# Substitutions in a minibinder against a cupin domain-containing protein

The target is a cupin domain-containing protein from Alcaligenaceae.

Target sequence: MAALRIRQVRLHKKLSLRKLAELAEVSPGLISQVERGLTQPSLDTLRQIARALDTPLFSLLDDNVEQVAVVRQNERMSIQSASGVQYQRVSPGFGSIEMLAGFLPPGGSSVGQRWSHPAEECVLVTEGQLLVDVGDDQHCLQTGDSCYFNSSLPHAYRNPYDKDVRFIVAITPPSY

Starting binder: GRREREANRAVIYIARLLIREVRRHPHRFSGKGVRDLAIRLLNKIARRYRFSPEERNAILKELEEVLEEALEKLRRRR

Predicted structure:
């Protein structure tokens, strides 16, 4: 409940677990346990966390999420990767669904090494071609193709081709 | 421990119930009915988990702050 909301807001604001703990003056272990639903903090502790997140405590406790949220293209949050992939979050930054608009120039990759995280994801190519490394396999996707996989498998998105690629990634639970 | 987590869960439940009531009736004058409900429920929880008067009063202050935030946010959306 409140635990899921805290993680969502923290990730939306690009705060590490440790940085949030520092700002809220609580242990990183407490933040981790609260986000995972393993403990129930006092209301006063939740207020400290809310203030560190610069959000009202009401917003962390409210489990009646907005039924409709519009994200305009000029309001998207940009997520920069060290590997050169450009992501914009097209989803509202809360809820169980995360959607990213991805861009890779020729020769680009989503990561320097394959990585994994506990989620399911599906990628849809909207322009160009995308090479998807998943587990021991590689899949070349043309415009209009999609690929679903368990994100805990080592994976990477690559553009070894000579044109830009644009794609949409849907992820649950949110990982970015 | 476990007793503390259970008490915290009960207080969080009260806070969430207050938010739901404000959401249903965002334009009531002072929210007095919601405040009275919060006081009754907190007093029951305070007896069950043996809160000191100081602990109870601190929790009430937190609940009132949550209520005021909810009233401000939800009235402005309407």
């Amino acid at each position: 409940m409140a635990a899921l909301r805290i993680r969502q807001v923290r990730l939306h604001k690009k705060l590490s677990l440790r940085k949030l703990a520092e700002l809220a003056e609580v242990s990183p272990g407490l933040i981790s346990q609260v986000e995972r639903g393993l403990t129930q903090p006092s209301l006063d502790t939740l207020r400290q966390i809310a203030r560190a997140l610069d959000t009202p405590l009401f917003s962390l406790l409210d489990d009646n999420v907005e039924q409709v949220a519009v994200v305009r293209q000029n309001e998207r949050m940009s997520i920069q990767s060290a590997s050169g992939v450009q992501y914009q979050r097209v989803s509202p930054g809360f809820g169980s669904i995360e959607m990213l608009a991805g861009f890779l120039p020729p020769g680009g990759s989503s990561v320097g090494q394959r990585w994994s995280h506990p989620a399911e994801e599906c990628v849809l190519v909207t322009e160009g071609q995308l090479l998807v490394d998943v587990g021991d396999d590689q899949h070349c996707l043309q415009t209009g193709d999609s690929c679903y996989f368990n994100s805990s498998l080592p994976h990477a998105y690559r553009n070894p081709y000579d044109k830009d690629v644009r794609f949409i990634v849907a992820i649950t639970p949110p990982s970015y | 421990g476990r007793r503390e987590r259970e008490a915290n869960r009960a207080v969080i439940y009260i806070a969430r119930l207050l938010i739901r009531e404000v959401r249903r009736h965002p334009h009531r004058f002072s929210g007095k009915g919601v405040r009275d409900l919060a006081i009754r429920l907190l007093n029951k929880i305070a007896r069950r988990y043996r809160f000191s008067p100081e602990e109870r009063n601190a929790i009430l202050k937190e609940l009132e702050e949550v209520l005021e935030e909810a009233l401000e946010k939800l009235r402005r959306r309407r």

All structures and binding outcomes here are computed predictions, untested by experiment.

## 1. R16K+E65I+E69N

R16K+E65I+E69N gives a large predicted loss against the start, which remains the running best. Originally, Arg16 on binder helix 1 pairs with target Asp63, while on helix 3 Glu65 pairs with target Arg47 and Glu69 hydrogen-bonds to the target backbone at Leu57 and Phe58. Disturbing these polar links together may be too costly, but the variant cannot be placed reliably, so its contacts are unknown.

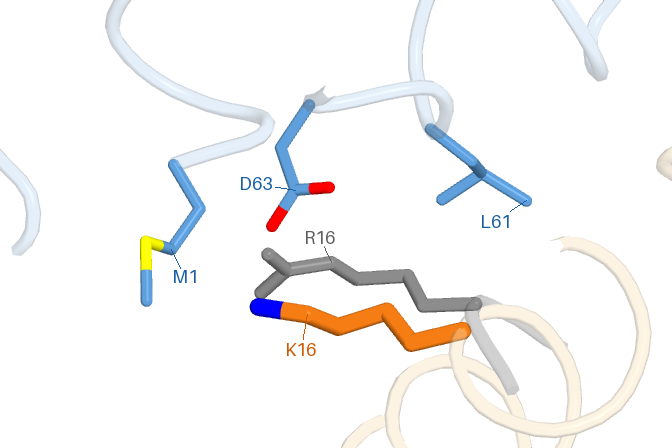
R16K overlaid on the earlier pose, with the old side chain gray, the new one orange, and target Met1, Leu61 and Asp63 blue. Dashes in these pictures mark polar contacts in a single prediction; only those that persist from model to model count as bonds in the text.

## 2. R16Q+L74Y

R16Q+L74Y is expected to enhance affinity and becomes the running best. Binder Gln16 trades the Asp63 salt bridge for a hydrogen bond to the target's Ala2 backbone and contact with Leu61. On helix 3, Tyr74 keeps leucine's contact with target Phe58 and adds hydrogen bonds to Asp62 and Asn64. Helix 1 also picks up target Met1. Either substitution could carry the gain.

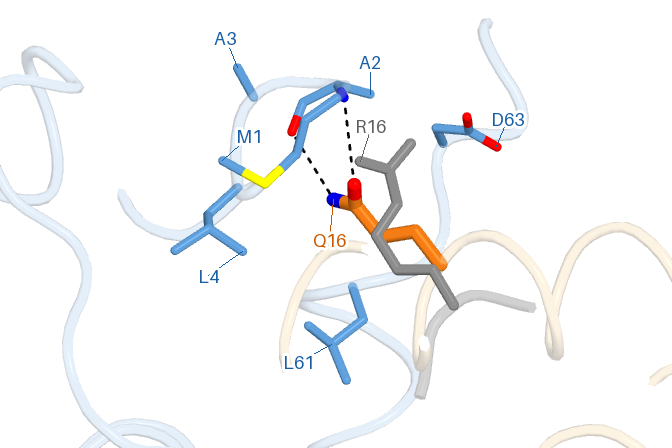
R16Q beside target Met1, Ala2, Leu61 and Asp63.

## 3. N8D+I12M+E62Q

N8D+I12M+E62Q markedly underperforms in silico and is dropped. Binder Asn8 hydrogen-bonds to the target's Gln40 backbone and rests against Pro41 and Ser42; aspartate, lacking the amide donor, keeps only Ser42. Binder Met12 shifts from target Met1 and Gln40 toward Pro41 through Leu43, and neutral Gln62 forfeits the salt bridge to target Arg47. These effects cannot be separated here.

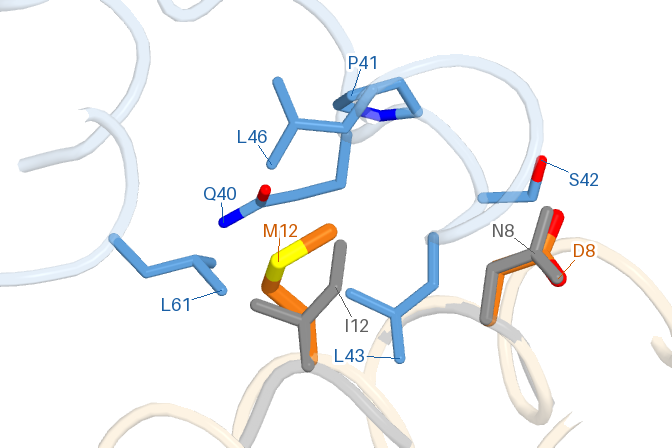
I12M and N8D near target Gln40 through Leu43, with the old binder overlaid on the new pose.

## 4. R20H+V66F

R20H+V66F is expected to reduce affinity sharply, so neither is kept. Binder Arg20 forms a salt bridge with target Asp63, whereas the shorter, mostly neutral histidine finds no lasting partner. Binder Val66 nestles against target Leu57, Phe58 and Leu61, but phenylalanine retains only Leu61, suggesting that the ring is too bulky for this patch.

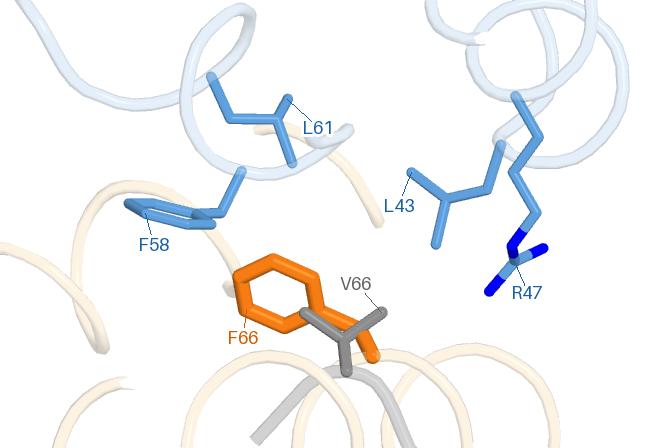
V66F near target Leu43, Phe58 and Leu61, with the old binder overlaid.

## 5. N8D+A15G

N8D+A15G brings a large predicted loss and is discarded. Binder Asp8 hydrogen-bonds to the target's Leu43 backbone but abandons asparagine's contacts with Gln40 through Ser42. Binder Ala15 only grazes target Leu61; glycine removes that touch and may also loosen helix 1.

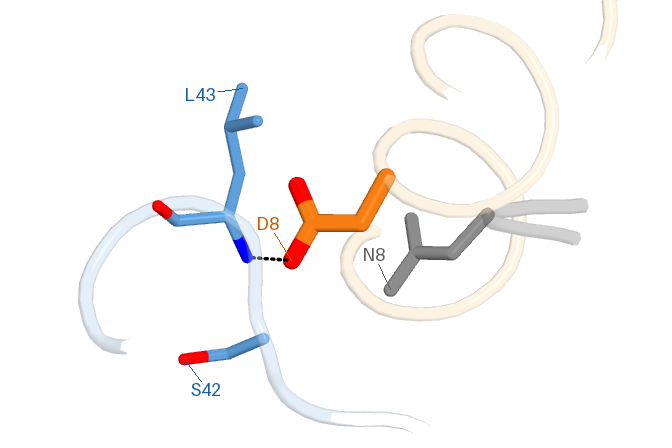
N8D beside target Ser42 and Leu43, with the old binder overlaid.

## 6. I19V+E69A+K73Y

I19V+E69A+K73Y outperforms in silico and becomes the running best. Binder Val19 keeps target Leu61 and Asp62 but releases Phe58. Binder Ala69 and Tyr73 both stay against that ring, although alanine gives up glutamate's backbone hydrogen bond and its salt bridge to target Arg47. Less charge around Phe58 plausibly helps. Meanwhile, binder Ile12 and Ala15 settle against target Leu61, and binder Asn8 lets go of Gln40.

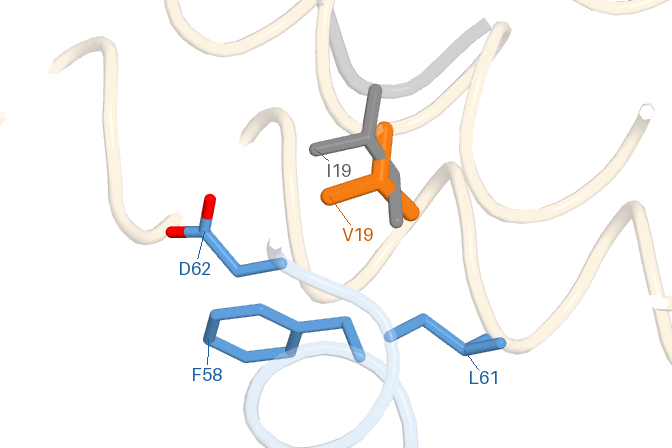
I19V beside target Phe58, Leu61 and Asp62.

## 7. R9L+I12M+A69F

R9L+I12M+A69F yields a predicted loss and is set aside. Binder Leu9 keeps target Gln40 and adds Met1, while binder Phe69 meets target Phe58 as alanine does. Binder Met12 reaches target Met1, Leu4 and Leu46 but leaves Leu61. That departure may matter, though the contacts do not clearly explain the result.

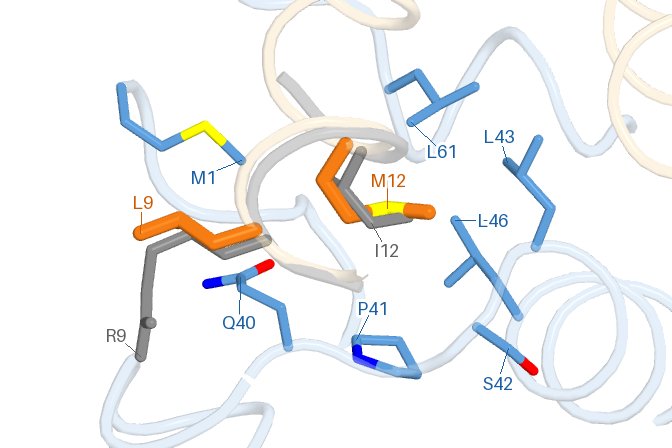
I12M and R9L near target Met1, Gln40, Leu46 and Leu61.

## 8. R9A+E62R

R9A+E62R produces a predicted gain and becomes the running best. Binder Ala9 preserves arginine's contact with target Gln40. Binder position 62 faces opposite target charges: glutamate pairs with Arg47 while lying near Asp44, and arginine pairs with Asp44 while lying near Arg47. Both lean on target Leu43. The reversed pairing may suit the site better, or alanine may steady helix 1.

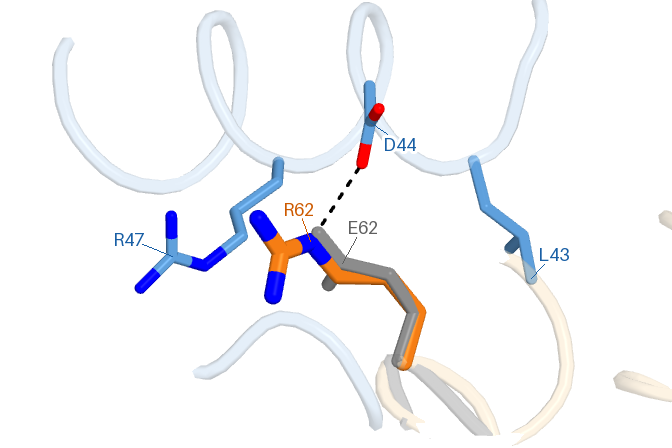
E62R beside target Leu43, Asp44 and Arg47.

## 9. N8D+I12M

N8D+I12M is expected to reduce affinity greatly and is not retained. Binder Asp8 loses target Pro41, and binder Met12 again leaves Leu61 while spreading over target Leu4, Pro41, Leu43 and Leu46. The pair is thus unfavorable even without the E62Q of design 3.

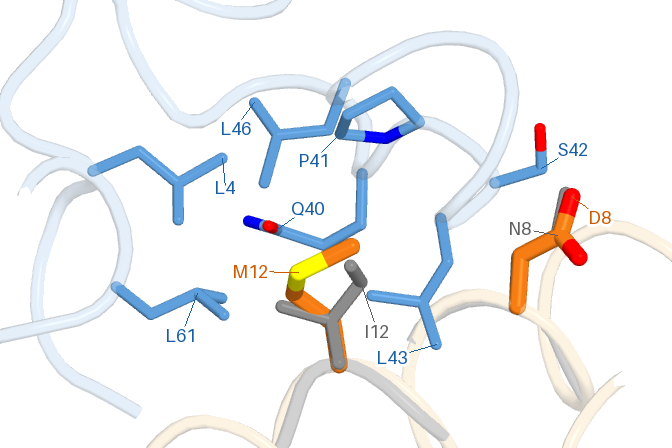
I12M and N8D near target Pro41, Ser42, Leu46 and Leu61, with the old binder overlaid.

## 10. G31R+V66I

G31R+V66I leaves predicted affinity essentially unchanged, and the running best stands. Binder position 31, on helix 2, has no persistent target contact with either residue. Binder Ile66 keeps valine's hold on target Leu57, Phe58 and Leu61 and adds Leu43, while binder Glu65 loses its salt bridge. The patch seems to tolerate a slightly larger aliphatic residue.

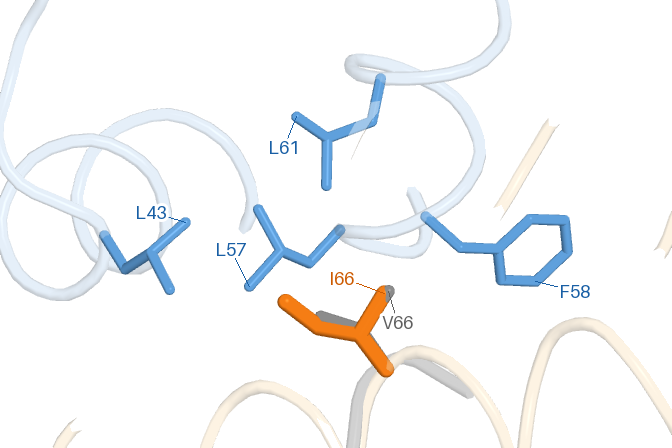
V66I among target Leu43, Leu57, Phe58 and Leu61.

## 11. N8Y+V11Y+Y13L

N8Y+V11Y+Y13L underperforms heavily in silico and is dropped. Binder Tyr8 exchanges target Ser42 for Gln40 and Leu43, binder Tyr11 stays on Leu43, and binder Leu13 loses tyrosine's contact with target Met1. The binder shifts, perhaps to accommodate the new rings, and its Ile12 comes off target Gln40 and Leu61.

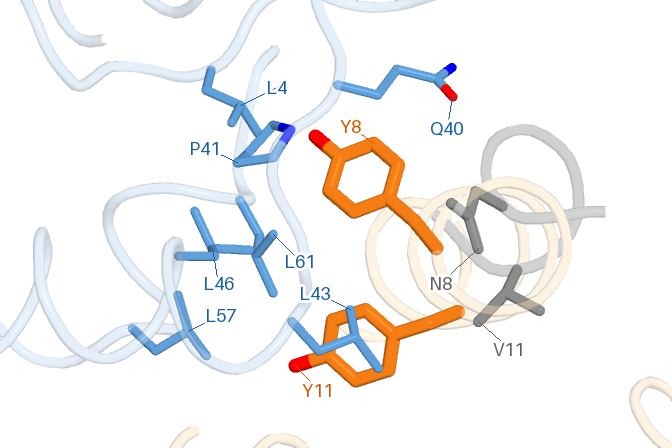
N8Y and V11Y near target Gln40, Pro41 and Leu43, with the old binder overlaid.

## 12. N8D+V66I

With N8D+V66I the predicted loss is large, and the running best stays. Binder Ile66 keeps valine's partners, but Asp8 moves from target Pro41 to Leu43, and binder Ile12 and Ala15 lose target Leu61. Since V66I appears tolerated in design 10, aspartate is the likelier cause.

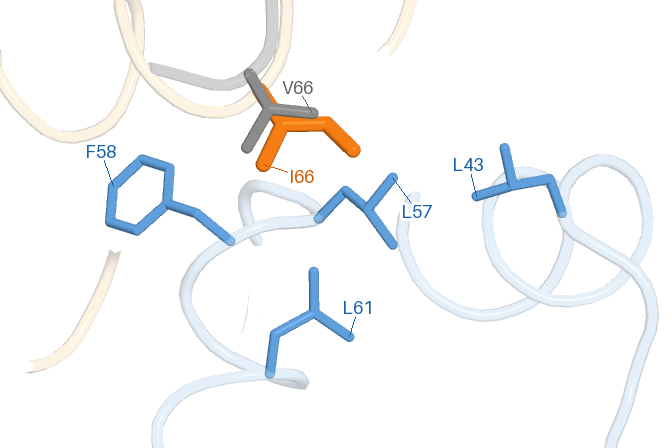
V66I near target Leu57, Phe58 and Leu61, with the old binder overlaid.

## 13. N8D+I59Y

N8D+I59Y is expected to reduce affinity and is not kept. Binder Asp8 again loses target Pro41 while holding Ser42. On helix 3, Ile59 only brushes target Leu43, and tyrosine makes no stable contact, apparently offering nothing in compensation.

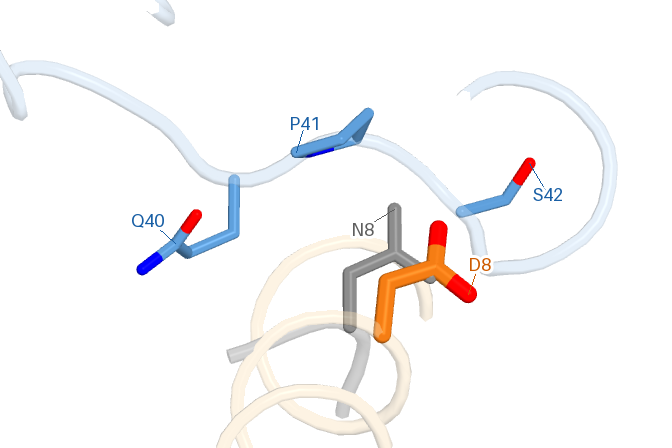
N8D beside target Gln40, Pro41 and Ser42.

## 14. A15G+G33D

A15G+G33D underperforms in silico and is discarded. Without alanine's methyl group, binder position 15 scarcely reaches target Leu61, and binder Val19 loses that leucine too. Position 33 on helix 2 has no lasting target partner before or after, which makes the new glycine the more plausible cause.

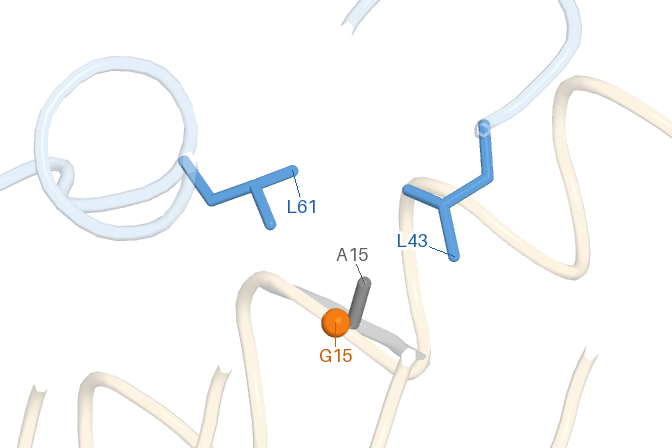
A15G beside target Leu43 and Leu61.

## 15. I12T+R62K

I12T+R62K leads to a large predicted loss and is dropped. Binder Thr12 gains a hydrogen bond to the target's Pro41 backbone but loses Leu61. Binder Lys62 keeps the salt bridge to target Asp44 without arginine's packing against Leu43 and Arg47. Polar links alone seem a poor replacement for that packing.

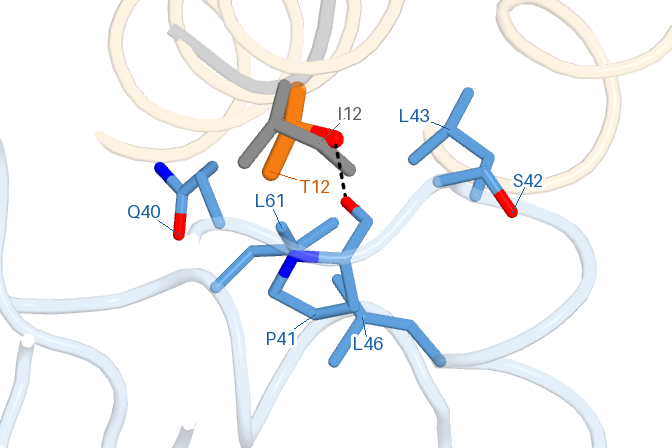
I12T near target Gln40, Pro41 and Leu61, with the old binder overlaid.

## 16. N8T+E65D+Y73F

N8T+E65D+Y73F is expected to reduce affinity, leaving the running best in place. Binder Thr8 holds target Pro41 but loses Ser42. Binder Asp65, shorter than glutamate, no longer reaches target Arg47. Binder Phe73 still meets target Phe58, so the lost contacts point tentatively to positions 8 and 65.

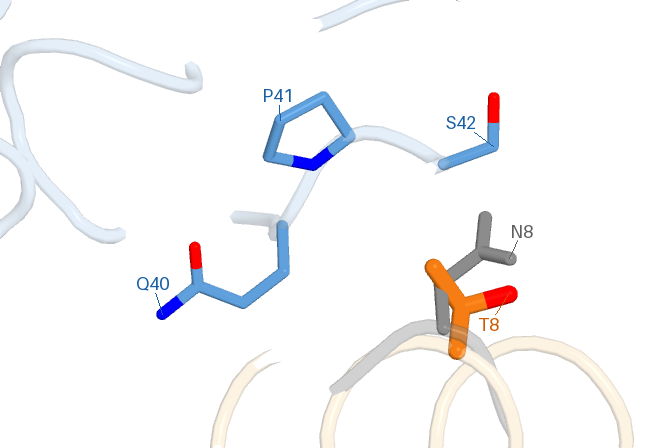
N8T beside target Gln40, Pro41 and Ser42.

## 17. N8Q+A70F

N8Q+A70F strongly underperforms in silico and is not retained. In the running best, binder Asn8 lies against target Pro41 and Ser42, and binder Ala70 against target Phe58. Larger side chains may crowd either site, but no dependable binding pose emerges to show this.

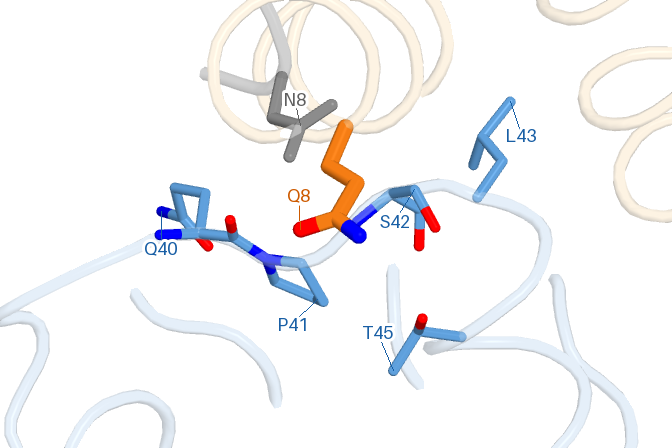
N8Q overlaid on the earlier pose, near target Gln40, Pro41 and Ser42.

## The overall best and what the target favors

Design 8 is the overall best, carrying R9A+R16Q+I19V+E62R+E69A+K73Y+L74Y for a large predicted gain over the start.

Final binder: GRREREANAAVIYIAQLLVREVRRHPHRFSGKGVRDLAIRLLNKIARRYRFSPEERNAILKRLEEVLEAALEYYRRRR

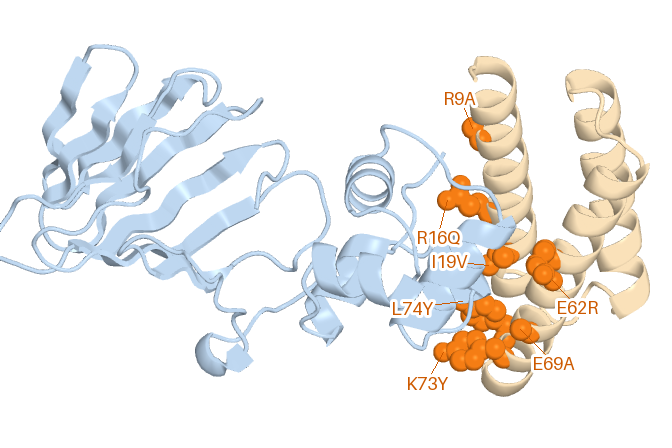
The final complex, with the target pale blue, the binder pale orange and side chains that differ from the start as orange spheres.

The predictions favor compact nonpolar side chains on helices 1 and 3 against target Leu43, Leu57, Phe58 and Leu61: binder Val11, Ile12, Ala15, Val19, Leu63, Ala69, Ala70, and valine or isoleucine at 66. Binder Tyr73 and Tyr74 complete the packing around Phe58.

At the rim, they favor binder Asn8 against target Pro41 and Ser42, with hydrogen bonds from binder Gln16 to the target's Ala2 backbone and from Tyr74 to target Asp62. Long charged side chains supply salt bridges: binder Arg20 and Arg23 to the target's Asp62–Asp63 stretch, Arg62 to target Asp44, and Glu65 to target Arg47.

They disfavor replacing binder Asn8 or Ile12, placing glycine at 15, shortening 20 or 65, and putting aromatic rings at 11, 66, 69 or 70. Because every substitution comes with others, these individual preferences remain inferences.